A binder for this site on the manganese transport regulator of a Candidatus Bathyarchaeota archaeon faces a mixed chemical problem. The largely helical surface presents leucines, isoleucines and other nonpolar residues alongside lysines and glutamate, so a partner has to cover greasy side chains while accommodating nearby charges. All structures and binding outcomes described here come from computation, not measurement.

Target sequence: MKISPAIEEFLEAIYKLQKDEGCAKTTQLAKLLNVALGTVTNTVEKLERLNLIVHIAYKGVKLTKKGEALALSIIRRHRLSERLLADFLCVEWDEVHEKACLIEHGISDEVASLIEKKLNYPKTCPHGNPIPTQDGHIEEEKELILLTKLKPQEKFTIIKITEEKSELLKYLKKHNLTPGSAAEVVSLHPLNDSILVNVNDEPCCLTQQAASRIWVKKL

Starting minibinder, 88 residues: HELSEEERTQARRQRQAVPLMFILTLVLGLDGPNDEQDDSPDGGQPASPRGRRRWEIYDLLADILEVPSAEIVRRLYRTYVRERRARQ

Modelled complex:
């Protein structure tokens, strides 16, 4: 079965929303994909006819087993594309996501596997997110904590960053808040719109929103 | 004569090289209606910075896709671009 890039974008978006909230609401899909609600409705009907999603009354849609396999295949192509761009084509760490979005729909599963082989079977993308296997498994590292859950004076290592927007990624890169970096929480704002951390003895302030995209392990 | 498994694999890999080269030129800002014209009219002159960057990608794709040489990737891509322009 061949599916269009537009359908692939919807499957990926549904997977991400489903992971965060249990299902994907049509209004959330319209916002995330920046498309009209009518477009979402028409696409959801098509996905349902293809047996890729099911409706959950009053809550939205969820992927079927078949739909999830396709979504993981797309995510795999995306994250391998990020590695190719970063590791061999010198694309900046904060730019790889946007460029990979343009590539992922034009890569076959065979090409993705050849890229994976050339990259020596990477386990994560440049932002630390796990790369799904060819047979559709994704292994999350256990014992990860959101940066927002740490207390002052706790030291940590950044494991993955789920933020996709280039502006925030540029800020994180500038302050060395990238996967593998060690840092320490200095203070939490008492009304908590911000978290102050030290990275290499330099302070960096993060909003609650930014910190909620950063997954760490305590040292 | 029927194609061997190795010959069928190689043909598939070469067909896959062109779309990937096209997409990579787009995302890296190396695309354009005149990218075949980076070579000097006199021939043998150094390629532009964009042309040198494209050669790096030809070489990378030949390696990834196990195509015998970067020149094969280049010829396939340039043939595709020329044919696409002729249809417009």
């Amino acid at each position: 079965m061949k599916i269009s890039p537009a359908i692939e974008e919807f499957l990926e978006a549904i997977y991400k929303l489903q992971k965060d909230e249990g299902c994907a609401k049509t209004t959330q899909l319209a916002k995330l994909l920046n498309v009209a609600l009518g477009t979402v409705t028409n696409t959801v009907e098509k996905l349902e006819r293809l047996n890729l999603i099911v409706h959950i009354a009053y809550k939205g849609v969820k992927l079927t087993k078949k739909g999830e396999a396709l979504a993981l295949s797309i995510i795999r192509r995306h994250r391998l594309s990020e590695r190719l761009l970063a590791d061999f084509l010198c694309v900046e760490w904060d730019e790889v996501h946007e460029k990979a979005c343009l590539i992922e729909h034009g890569i076959s599963d065979e090409v993705a596997s050849l890229i994976e082989k050339k990259l020596n079977y990477p386990k994560t993308c440049p932002h630390g997110n796990p790369i799904p296997t060819q047979d559709g498994h994704i292994e999350e590292e256990k014992e990860l904590i959101l940066l927002t859950k740490l207390k002052p004076q706790e030291k940590f290592t950044i494991i993955k960053i789920t933020e996709e927007k280039s502006e925030l990624l540029k800020y994180l890169k500038k302050h060395n808040l990238t996967p593998g970096s060690a840092a320490e929480v200095v203070s939490l704002h008492p009304l908590n719109d911000s978290i102050l951390v030290n990275v290499n003895d330099e302070p960096c302030c993060l909003t609650q929103q930014a910190a909620s995209r950063i997954w760490v392990k305590k040292l | 004569h029927e194609l061997s498994e190795e010959e069928r694999t190689q043909a598939r890999r070469q067909r896959q090289a062109v779309p990937l080269m096209f997409i990579l030129t787009l995302v890296l800002g190396l695309d354009g209606p005149n990218d075949e014209q980076d070579d000097s009219p006199d021939g043998g002159q150094p390629a532009s910075p964009r042309g040198r960057r494209r050669w790096e990608i030809y070489d990378l794709l030949a390696d990834i896709l196990e195509v015998p040489s970067a020149e094969i990737v280049r010829r396939l891509y340039r043939t595709y671009v020329r044919e696409r322009r002729a249809r417009q």

The starting binder meets the target mainly through helices 1 and 2. Each round makes a replacement in the parent sequence, meaning the best design up to that point, and is judged against it.

## Round 1: Q16L

Q16L, in binder helix 1, brings a large predicted loss. The glutamine hydrogen-bonds to target E110 and rests against target V111, whereas the leucine variant cannot be placed reliably on the target. Leucine has no side-chain hydrogen-bond donor, which suggests that the polar link matters. Q16 stays.

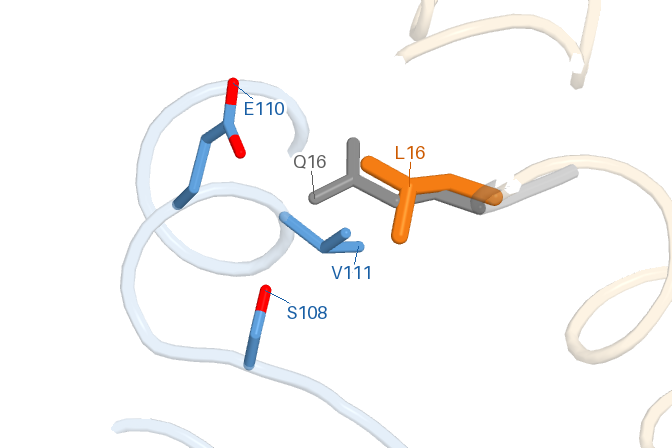
Q16L is shown with target S108, E110 and V111, with the old side chain in gray, the new one in orange and target residues in blue. The close-ups each come from a single predicted structure, whose polar contacts are dashed; the text goes by what most predictions agree on, which may be fewer bonds.

## Round 2: R13A

The predicted effect of R13A, also in helix 1, is strongly negative. Arginine forms a salt bridge with target E110 and lies against target L114, while alanine makes no lasting contact. Binder R12 also loses its bridge to target E110, and binder L28 its contact with target L89, so the arginine may help seat the whole helix. R13 is retained.

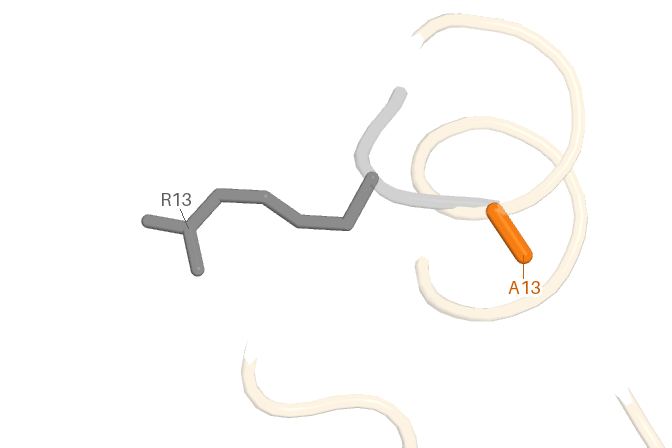
R13A is shown with the old binder laid onto the new pose and no target residue near enough to draw.

## Round 3: L60F

In helix 2, L60F is predicted to be very harmful. Leucine sits against target F88 and L89. Phenylalanine keeps the former but trades the latter for target L84, and binder I64 loses touch with target L114. The ring probably disturbs the neighboring packing, and the parent sequence keeps L60.

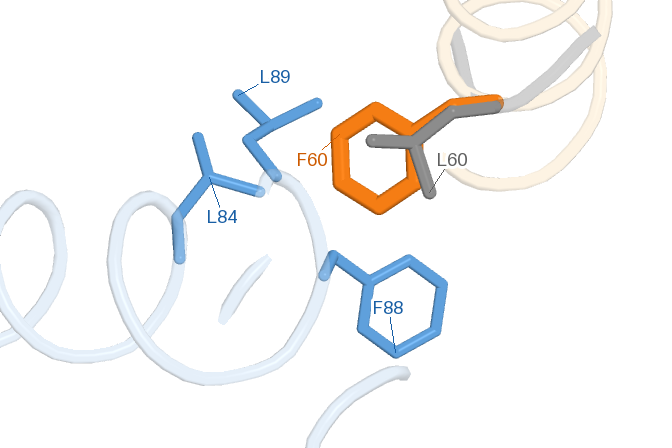
L60F is shown with target L84, F88 and L89.

## Round 4: L65F

L65F, at the end of helix 2, gives a predicted gain. Leucine contacts only target V111, while phenylalanine spans target V111 and L114. Elsewhere, binder L60 picks up target K118, although binder R13 loses its salt bridge to target E110. Broader nonpolar coverage appears to outweigh that cost, and F65 is carried forward.

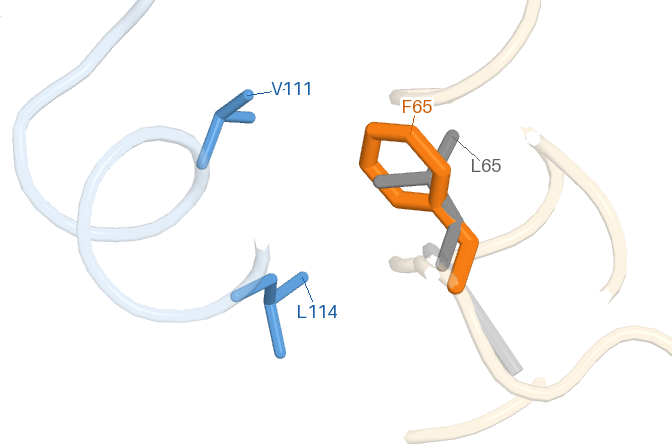
L65F is shown with target V111 and L114.

## Round 5: I64E

With I64E in helix 2, predicted binding is much weaker. Isoleucine nestles among target L114, I115 and K118, and the glutamate variant has no dependable bound arrangement. Despite the nearby lysine, placing a carboxylate against nonpolar side chains is likely too costly. The replacement is dropped.

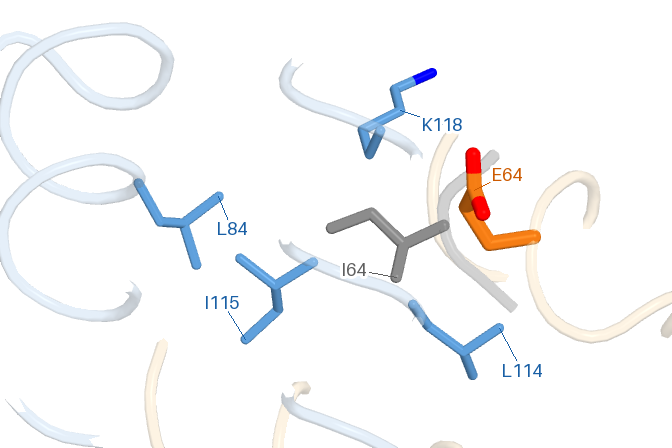
I64E is shown with target L84, L114, I115 and K118.

## Round 6: I23L

I23L, in helix 1, is predicted to be helpful. Both side chains lie against target I103 and G106, so the contacts do not explain the difference. Leucine generally suits a helix better than beta-branched isoleucine does, which may contribute. L23 joins F65 in the parent sequence.

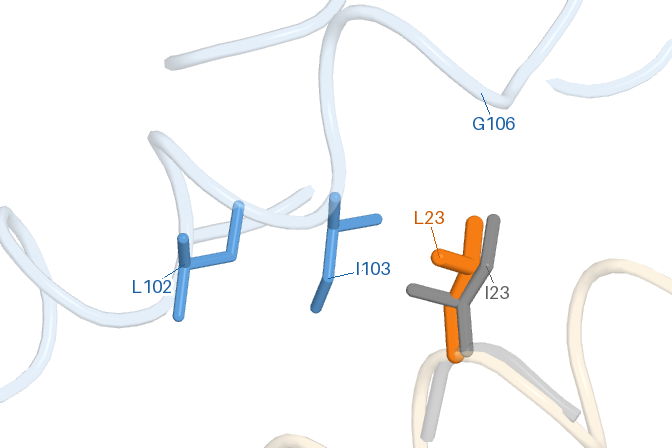
I23L is shown with target L102, I103 and G106.

## Round 7: I72L

The helix 3 replacement I72L leaves predicted binding about the same. Neither side chain consistently touches the target, and a conservative exchange away from the interface plausibly has little to alter. I72 remains.

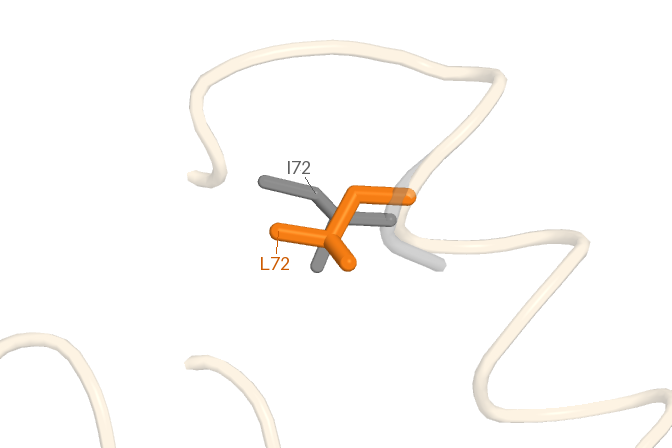
I72L is shown with no target residue close enough to draw.

## Round 8: S40E

S40E, in a binder loop, is predicted to be harmless but offers no clear benefit. Neither serine nor glutamate engages the target, so the added charge finds no partner there. Binder R13 loses its contact with target L114 at no evident cost. The parent sequence keeps S40.

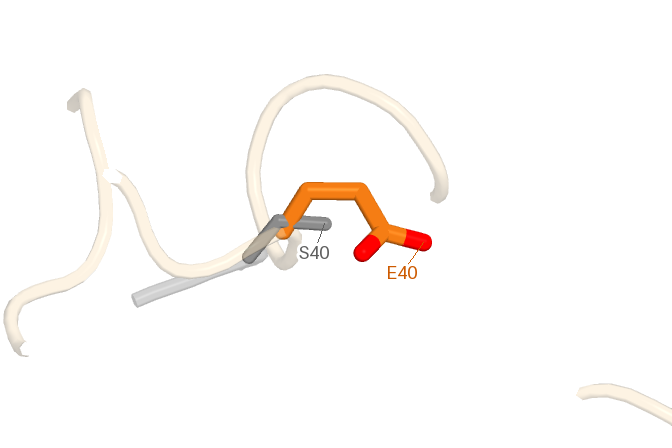
S40E is shown with no target residue within drawing range.

## Round 9: D63N

A large predicted loss follows D63N in helix 2. Aspartate lies against target K118 and forms a salt bridge with it. Asparagine, similar in size but neutral, stays in contact and makes a hydrogen bond instead. Binder L60 also loses target K118, while binder L20 gains target I107. The charge seems to be what counts, and D63 is kept.

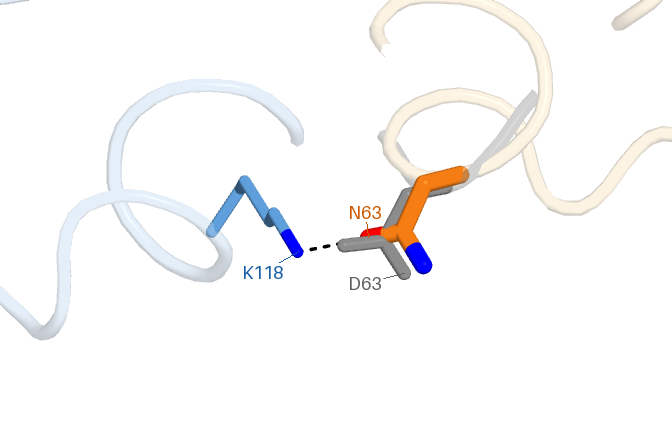
D63N is shown with target K118.

## Round 10: L20N

L20N, in helix 1, makes predicted binding far weaker. Leucine only grazes target I103, I107, V111 and I115, yet the asparagine variant yields no trustworthy complex. All these neighbors are nonpolar, so an amide here probably gives up water without finding hydrogen-bond partners. L20 stays.

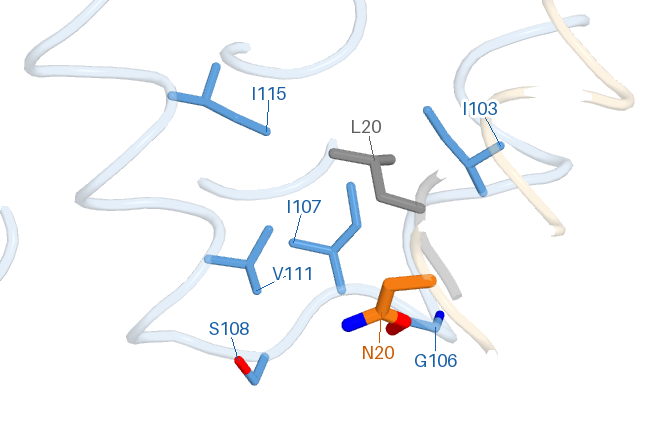
L20N is shown with target I103, G106, I107, S108, V111 and I115.

## Round 11: I64Y

The predicted effect of I64Y in helix 2 is sharply negative. Isoleucine fits against target L114, I115 and K118, but with tyrosine the binder's placement becomes uncertain. Taken with I64E, this suggests a space that suits a compact nonpolar side chain. Tyrosine is not adopted.

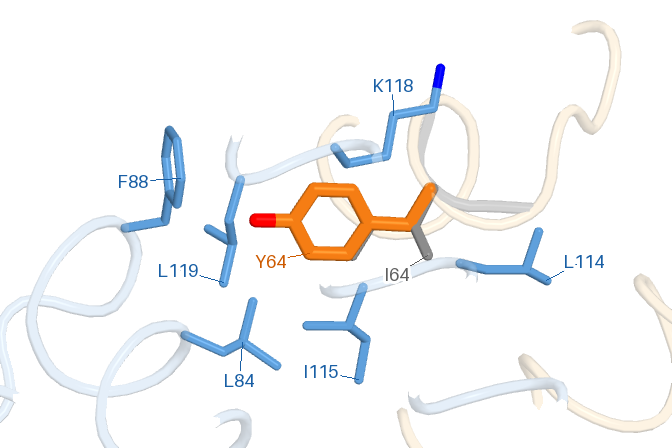
I64Y is shown with target L84, F88, L114, I115, K118 and L119.

## Round 12: I64L

I64L, at the same position, produces a predicted loss, though a smaller one than glutamate or tyrosine. Leucine keeps isoleucine's contacts with target L114, I115 and K118. However, binder R13 parts from target L114, and binder L28 and I57 from target L89. Side-chain branching here may therefore influence how both helices settle. I64 is retained.

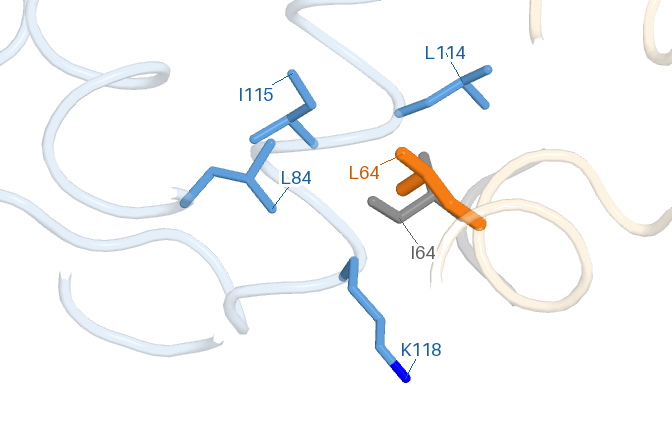
I64L is shown with target L84, L114, I115 and K118.

## Round 13: P19H

Predicted binding is stronger with P19H in helix 1. Proline makes no persistent target contact, whereas histidine hydrogen-bonds to the backbone of target G106. Binder I64 meanwhile loses its contact with target I115. The benefit could come from the new bond, from removing a proline that strains the helix, or from both. H19 enters the parent sequence.

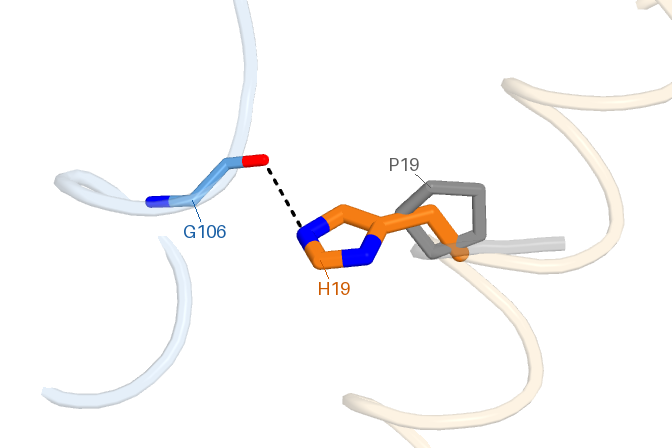
P19H is shown with target G106.

## Round 14: R12K

R12K, in helix 1, has an essentially neutral predicted effect. Lysine preserves arginine's salt bridge with target E110, suggesting that either positive group serves here. The parent sequence keeps R12.

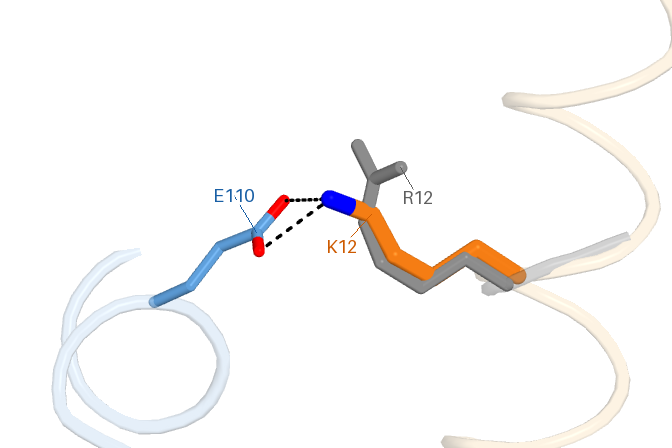
R12K is shown with target E110.

## Round 15: R53Q

R53Q, in helix 2, brings no clear predicted gain or loss. Arginine hydrogen-bonds to the backbone of target L89, a loop residue that glutamine merely brushes. That bond appears to contribute little. The replacement is not carried forward.

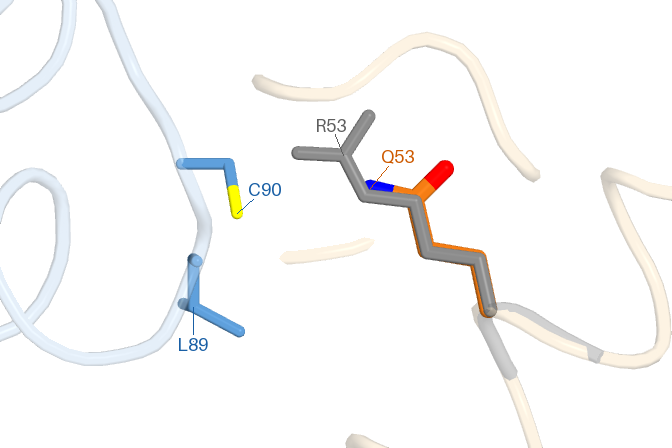
R53Q is shown with target L89 and C90.

## The resulting design and the target's preferences

The best design overall is P19H/I23L/L65F. It shows a large predicted gain over the start, and its interface is modelled with confidence.

Final sequence: HELSEEERTQARRQRQAVHLMFLLTLVLGLDGPNDEQDDSPDGGQPASPRGRRRWEIYDLLADIFEVPSAEIVRRLYRTYVRERRARQ

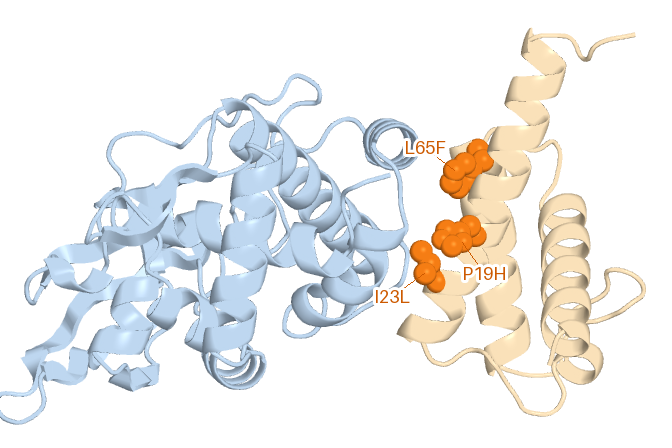
The whole final complex is shown with the target in pale blue, the binder in pale orange and the P19H/I23L/L65F side chains as orange spheres.

The predictions favor a nonpolar center with closely matched shapes. On binder helix 2, this means leucine at 60 against target F88 and L89, isoleucine at 64 against target L114 and K118, and phenylalanine at 65 across target V111 and L114. On helix 1, leucine is preferred over asparagine at 20 and over isoleucine at 23. Binder L24, V27, L28 and I57 extend the modelled nonpolar face, though no replacement tests them.

Around that center, the predictions favor specific polar partners: binder R13 and Q16 for target E110, binder D63 for target K118, and histidine rather than proline at binder position 19 for the backbone of target G106. Binder positions 12, 40, 53 and 72 tolerate the replacements tried. The changes to avoid in the binder, by these predictions, are shortening R13, making position 16 nonpolar, neutralizing D63, putting polar groups at 20 or 64, and placing aromatic rings at 60 or 64. At position 64, even leucine is expected to bind less well than isoleucine.